Our target was SoxR, a redox-sensitive transcriptional activator from actinomycetes: MRIGELSARTGASRRSLRYYEEQGLLASSRSPSGQRHYEDEHVQRVRLIQAFLAAGLPSGTIAEMTPCMSEPTEDRARRALEIMGRERTRLSEAIDGLAAARDALDHLIEENQAYLSRSADDGP

Our starting design was a 94-residue minibinder: GRRARIRAARDMLRILLAGLIDDPEYMFYQFRDAAYAALGDDDDLSDDDKAQDAEAERILQEAQRDFAENADAPPEVRAQRVLAAARRLLRLLQ

A model of the two together, with the target as the first chain:
């Protein structure tokens, strides 16, 4: 398929697809005539790129996993798991930080509610 | 379609703006990836959509130049400048 059909099937713009090629995340196949060509596997590759981006991984990090996505081997799969594990740890640490901030705000809200309750107690 | 791409870009920008990472290069890649997700090649855009795409392009190009020009600045300054670009882009895409 040509880039226009890949764009339609993935929802990525042609500009995004060319950007992914520039970043080393995506490579076109060659037709017998030498024309750039995309296969069904490229649809799945773009959807995988989109999933990583949605998880917050930048293109530079995704590029580190490109060898595993193209030609999986045990060494490449272990490297990809290491990268994903590192990013999962960063995400978990950030979630913990946000949860702590929410809990701190909940405490301040509770203090304000207690103040308002004490203020209402003088109201009979 | 265009609405889906812009929604994806907004979500990516919200992750960046949540401040989960303090690495300026990592953050800049997050910003640039979001900008490219938003920028389309759609035909038959309304005048408003064309203006939105043109502004998004300008934000992207300015942020790229700014990031390169400030390579030697303190990391926290570089990070703040990326966040400023991300806020501009997110505001545009609202």
């Amino acid at each position: 398929m040509r880039i226009g059909e890949l764009s339609a099937r993935t929802g990525a713009s042609r500009r995004s697809l060319r950007y992914y090629e520039e970043q080393g995340l995506l490579a076109s196949s060659r037709s017998p005539s030498g024309q750039r060509h995309y296969e069904d596997e490229h649809v799945q590759r773009v959807r995988l790129i989109q999933a990583f981006l949605a998880a917050g991984l930048p293109s530079g990090t995704i590029a580190e996993m490109t060898p595993c996505m193209s030609e999986p081997t045990e060494d490449r799969a272990r490297r990809a798991l290491e990268i994903m594990g590192r990013e999962r740890t960063r995400l978990s640490e950030a979630i913990d930080g946000l949860a702590a901030a929410r809990d701190a705000l909940d405490h301040l809200i509770e203090e304000n509610q207690a103040y308002l309750s004490r203020s209402a107690d003088d109201g009979p | 379609g265009r609405r889906a791409r812009i929604r994806a870009a907004r979500d990516m920008l919200r992750i960046l703006l949540a401040g989960l990472i303090d690495d300026p290069e990592y953050m800049f890649y997050q910003f640039r990836d979001a900008a490219y997700a938003a920028l389309g090649d759609d035909d038959d855009l309304s005048d408003d959509d064309k203006a939105q795409d043109a502004e998004a392009e300008r934000i992207l190009q300015e942020a790229q130049r700014d990031f390169a020009e400030n390579a030697d600045a303190p990391p926290e300054v570089r990070a703040q400048r990326v966040l400023a670009a991300a806020r501009r882009l997110l505001r545009l895409l609202q």

The site took in the target's arginine-rich stretch from S13 to Q23, a helix and loop from L53 to T61, and a helical face from E87 to A94. Every structure and binding outcome you will meet here was computed, and none was measured. Each step altered the best design so far, which I'll call the incumbent.

We begin with D33E, in the binder's second helix, which was predicted to leave it a far poorer binder. D33 had hydrogen-bonded to target Y19 and to both the side chain and backbone of S59, while resting against L53. Glutamate kept the charge, yet no reliable pose emerged, so its extra length may have been the trouble.

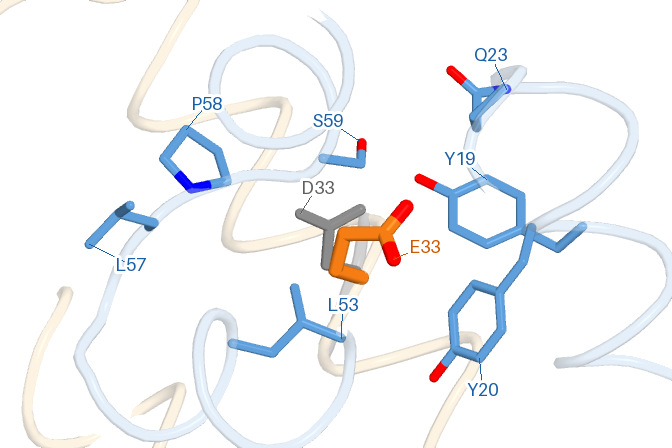
D33E overlaid on the earlier pose, with the old side chain gray, the new one orange, and target residues including Y19, L53 and S59 blue. The close-ups each come from a single predicted structure, whose polar contacts are dashed; a bond that most other predictions lack is treated as absent in the text.

Carrying D33N, the binder formed a modelled interaction far weaker than the incumbent's. Again it could not be placed with confidence. Asparagine is about aspartate's size, which suggests that the bonds to target Y19 and S59 also needed the charged carboxylate.

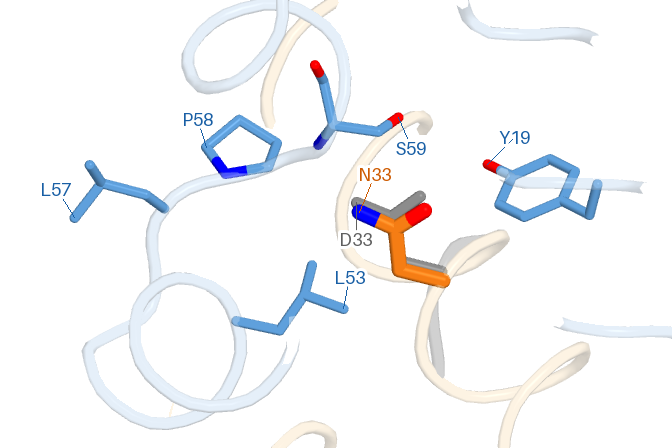
D33N overlaid on the earlier pose, beside target Y19, L53 and S59.

The next step paired L20V with A37M, and the predicted hold was far firmer. In a binder loop, V20 lay against target A94 as leucine had. In the second helix, A37 had grazed target S16, and methionine also brushed Y20 and L53. Target R15 gained a salt bridge to binder D53 and lost its packing with binder Y36. Methionine may have filled spare room, but neither substitution was tested alone. Both went forward.

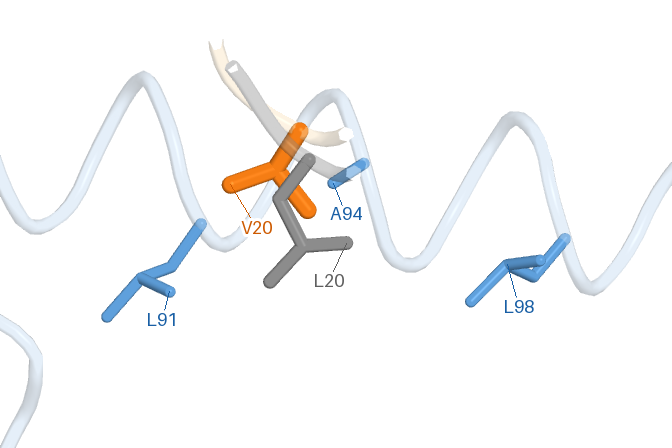
L20V with target L91, A94 and L98.

Put simply, D33V was expected to make this new incumbent stick far less tightly. No trustworthy pose was found. Valine's branched hydrocarbon side chain cannot supply the hydrogen bonds aspartate made to target Y19 and S59, a likely cause.

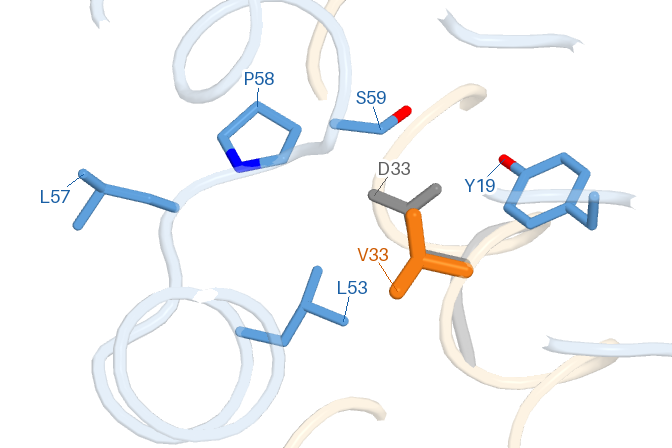
D33V overlaid on the earlier pose, near target Y19, L53 and S59.

With R32L, predicted affinity went down. In the binder's second helix, arginine had hydrogen-bonded to target Y19 and Q23 and leaned on Y19, which leucine only skimmed. Binder Y26 also lost its packing against target E87, and binder D53 its bridge to target R15. Arginine's long reach and polar tip apparently mattered.

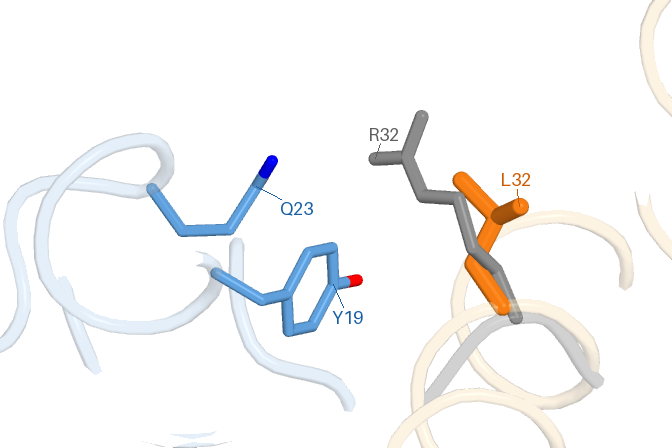
R32L with target Y19 and Q23.

Y29Q yielded a binder computed to grip more firmly than the incumbent. On the second helix, tyrosine had rested against target P58, whereas glutamine hydrogen-bonded to the backbone of G60. A flexible polar side chain seems to have suited that exposed backbone better, and Y29Q was kept.

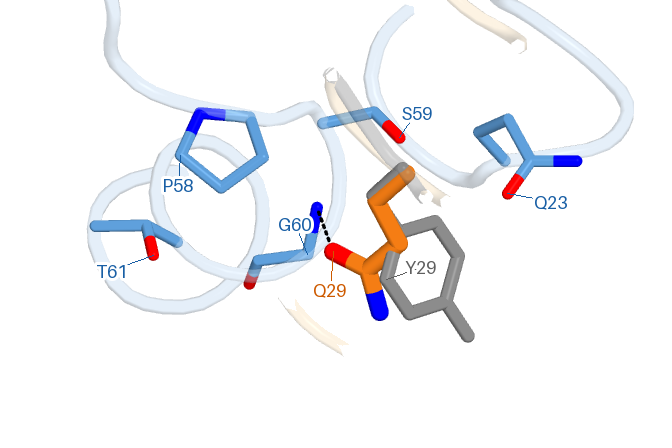
Y29Q with target P58, S59 and G60.

R5K and D33E together were predicted to make a far poorer binder. R5, in the first helix, had touched target S13, and D33 had bonded to Y19 and S59, but the variant had no dependable pose. Since D33E had done comparable harm alone, we learn little about the lysine.

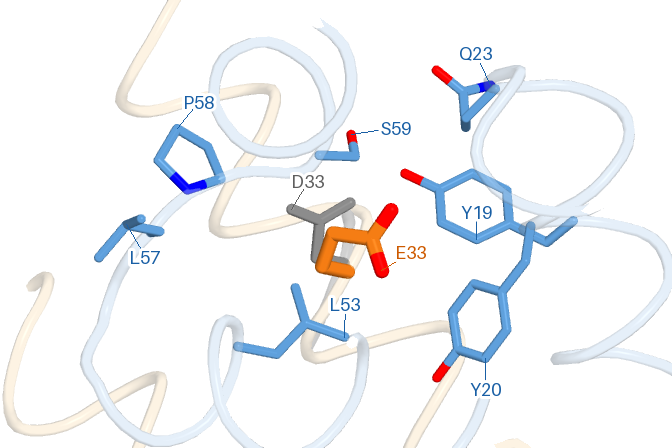
D33E from this pair, overlaid on the earlier pose near target Y19, L53 and S59.

Carrying R5Q, the binder formed a modelled interaction that roughly matched the incumbent's. Arginine's contact with target S13 gave way to packing against G11 and a hydrogen bond to its backbone. That looks like an even trade, and R5 stayed.

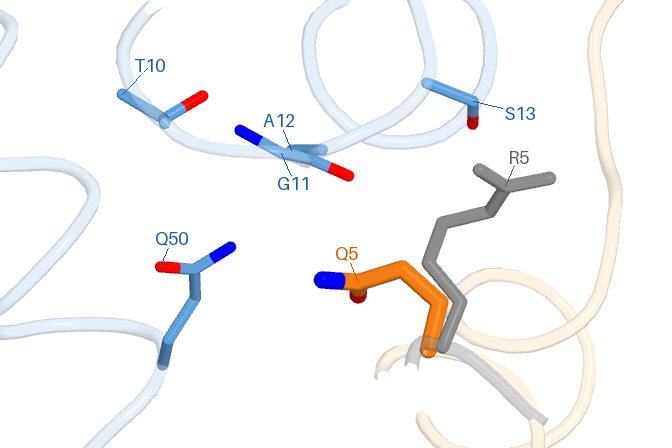
R5Q with target G11 and S13.

With I15S and D41L, the predicted hold was far looser. In the first helix, I15 had sat against target G56. In a loop, D41 had formed a salt bridge with target R14 and hydrogen bonds to the backbones of R14 and R15. Neither replacement kept a lasting contact, and binder Q30 lost its bond to the target's G56 backbone. Either substitution, or both, could have been responsible.

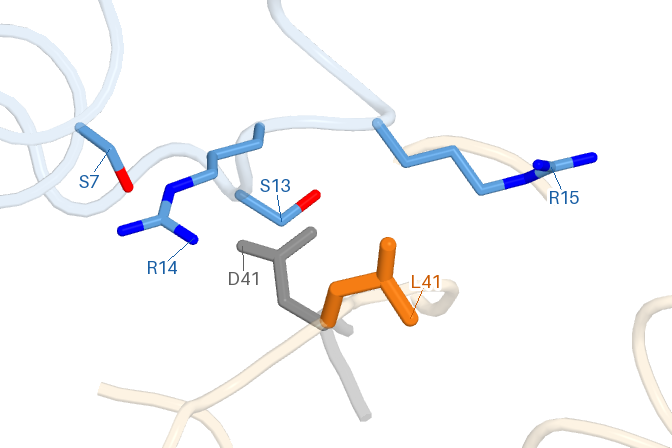
D41L with target S13, R14 and R15.

I21S was expected to make the binder stick more tightly. This loop isoleucine had pressed against target R90, which serine hardly reached, so the contacts don't explain the gain. Perhaps a small polar residue sat more comfortably beside a charged one. I21S joined the incumbent.

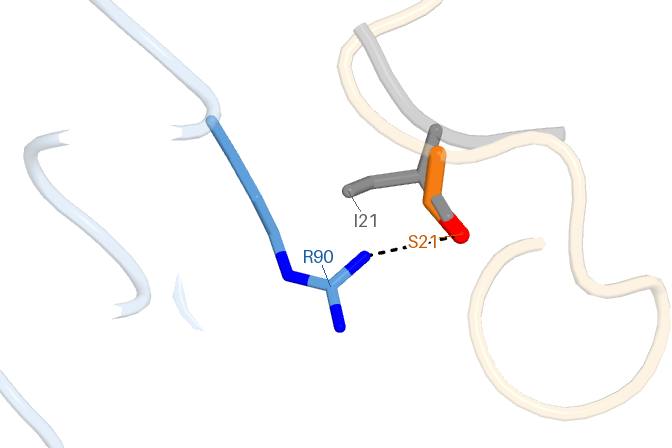
I21S with target R90.

For I15E, computed affinity fell sharply. Isoleucine had nestled against target G56, but glutamate only grazed it. Binder R5 also slipped from target S13, and binder Y26 from target E87. Glycine offers no side chain to pair with a charge, so this spot probably favored nonpolar bulk, a reading that also fits the I15S pair.

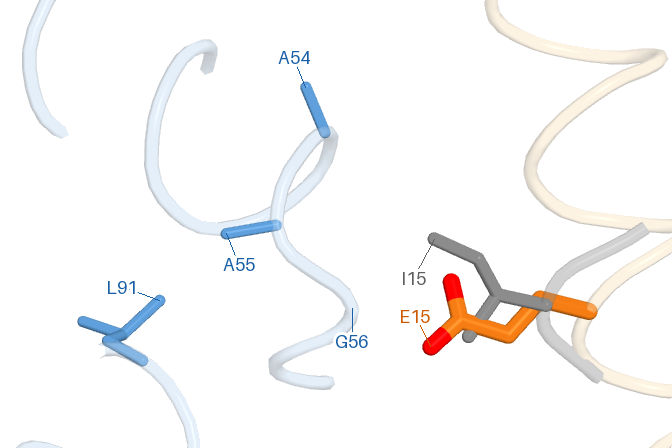
I15E with target A54, A55 and G56.

Y36K yielded a binder predicted to grip less firmly. At this second-helix position, both residues lay against target Y19 and used their backbone to hydrogen-bond to S16. The contacts therefore leave the loss unexplained, though an aromatic ring may have covered Y19 better than a flexible, charged chain.

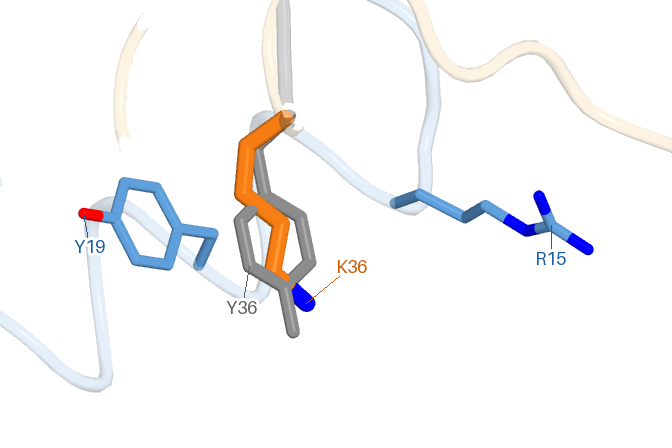
Y36K with target R15 and Y19.

D53E, in the third helix, was predicted to leave binding essentially unchanged. The salt bridge to target R15 disappeared, as did binder D43's bridge to target R14 and binder D41's bond to the R15 backbone. Binder Y36 settled against R15, possibly compensating. The incumbent stood.

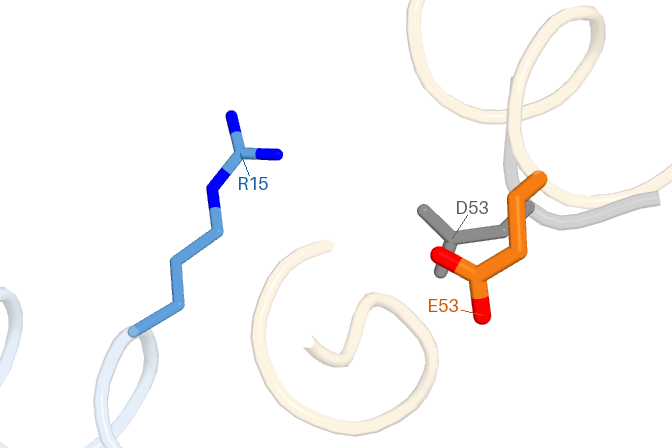
D53E with target R15.

Carrying Q29E, the binder formed a computed interaction about as strong as the incumbent's. Glutamate, like glutamine, hydrogen-bonded to the backbone of target G60, suggesting that this bond counted for more than charge. Q29 remained.

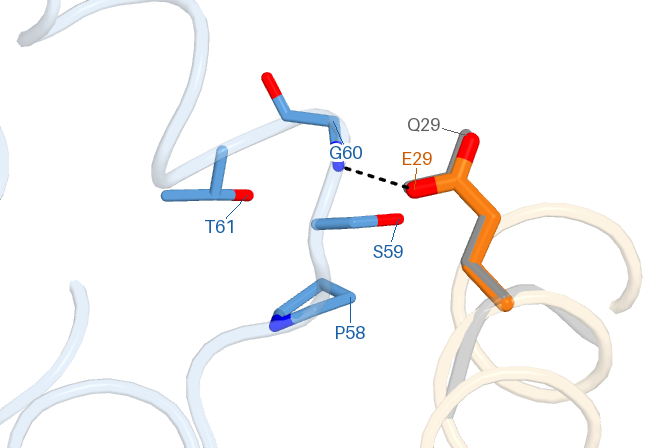
Q29E with target S59, G60 and T61.

The D53Q variant's predicted hold was neither noticeably firmer nor looser, and it was not adopted. Glutamine gave up the salt bridge to target R15 and found no stable partner, while binder Y36 again moved against R15. With two replacements tolerated, that bridge appeared dispensable.

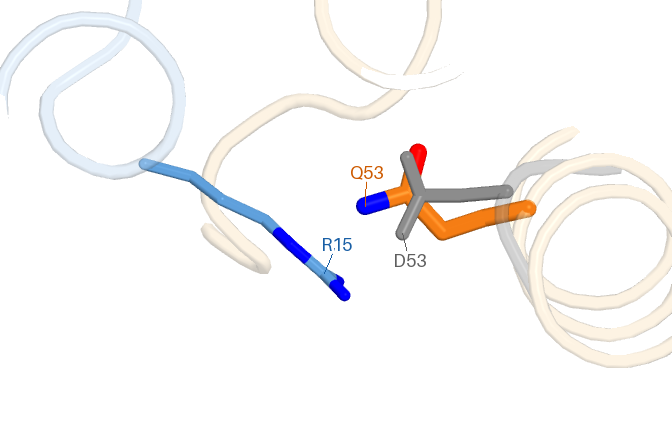
D53Q with target R15.

D33T with D41E was expected to make the binder stick far less tightly. The aspartates had engaged target Y19 and S59, and R14 and R15, respectively, and without them no convincing pose emerged. The earlier results at binder position 33 make threonine a suspect, but we cannot separate the two effects.

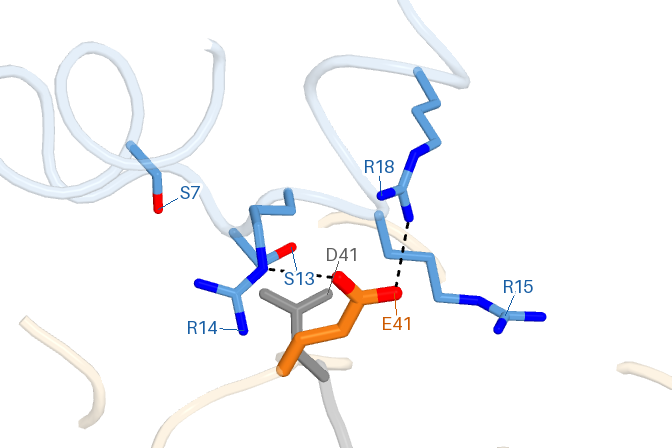
D41E with target S13, R14 and R15.

With D33L, predicted affinity dropped steeply, and the binder's placement was uncertain. Leucine might have suited neighboring target L53, but it could not replace the hydrogen bonds to Y19 and S59. Every variant here was consistent with a need for both aspartate's short reach and its charge.

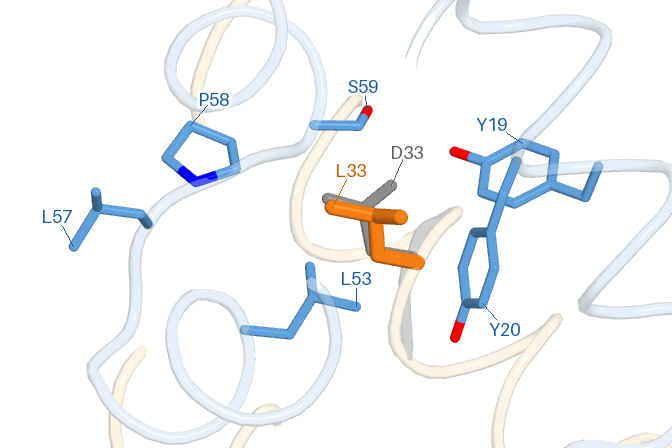
D33L overlaid on the earlier pose, among target Y19, L53 and S59.

G40D yielded a binder modelled to grip about as firmly as the incumbent. The loop glycine's backbone bond to target R15 vanished, and aspartate made no persistent contact. Binder D41 lost its packing and its bond to the target's R14 backbone, but kept its salt bridge. New contacts, from binder R5 to target G11 and binder Y36 to target R15, may have balanced this. G40 stayed.

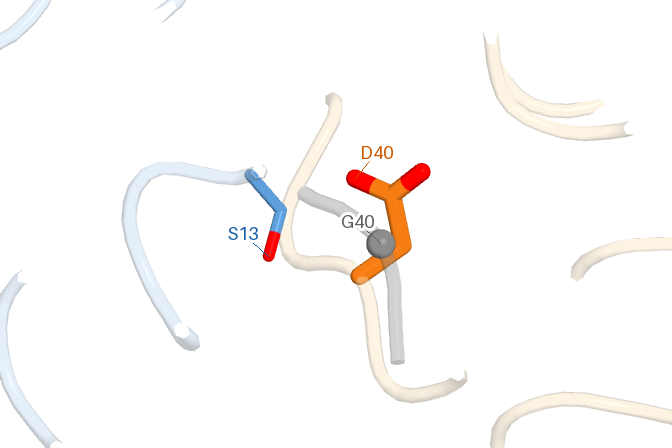
G40D with target S13.

Y26F with D41K was predicted to leave a far poorer binder. In the second helix, phenylalanine still lay against target P58 and E87, but lost tyrosine's hydrogen bond to E87 and its contact with R90. Lysine gave up aspartate's bridge to target R14 and put a positive charge near R15. Repulsion is a plausible cause, though the missing hydroxyl may have contributed.

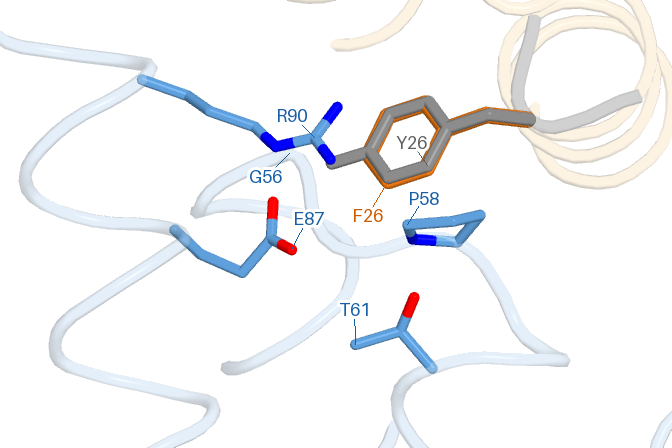
Y26F with target P58, E87 and R90.

The best design overall carried L20V, I21S, Y29Q and A37M. It had a confidently modelled interface and was predicted to bind far better than the start. Here is its sequence: GRRARIRAARDMLRILLAGVSDDPEYMFQQFRDAAYMALGDDDDLSDDDKAQDAEAERILQEAQRDFAENADAPPEVRAQRVLAAARRLLRLLQ

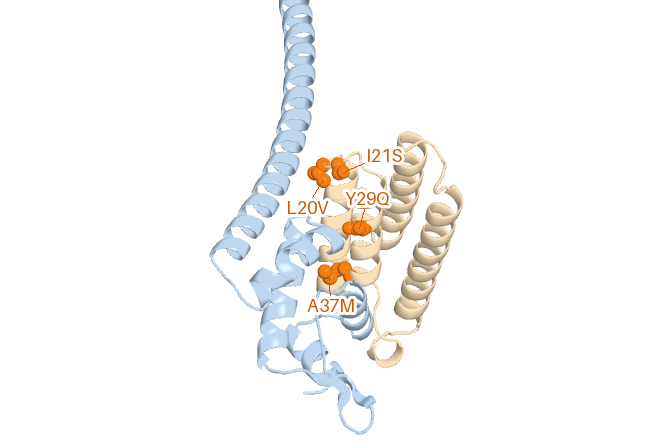
The whole final complex, with the target pale blue, the binder pale orange, and the side chains changed by L20V, I21S, Y29Q and A37M as orange spheres.

So what does SoxR want from a binder? Above all, the predictions favored aspartate at binder position 33, facing target Y19 and S59. Along the same binder helix, they favored arginine at 32 to reach target Y19 and Q23, tyrosine over lysine at 36, and glutamine or glutamate at 29 for the target's G60 backbone. Elsewhere on the binder they preferred nonpolar isoleucine at 15, small polar serine at 21, and V20 and M37 as a pair.

They also supported keeping binder D41 beside the target's arginines and binder Y26 beside target E87, although that evidence came only from paired substitutions. Binder positions 5, 40 and 53 tolerated what was tried. What the predictions warned against was replacing D33, even conservatively, putting an acid at 15, taking the polar tip from 32 and, more tentatively, bringing positive charge up to target R14 and R15.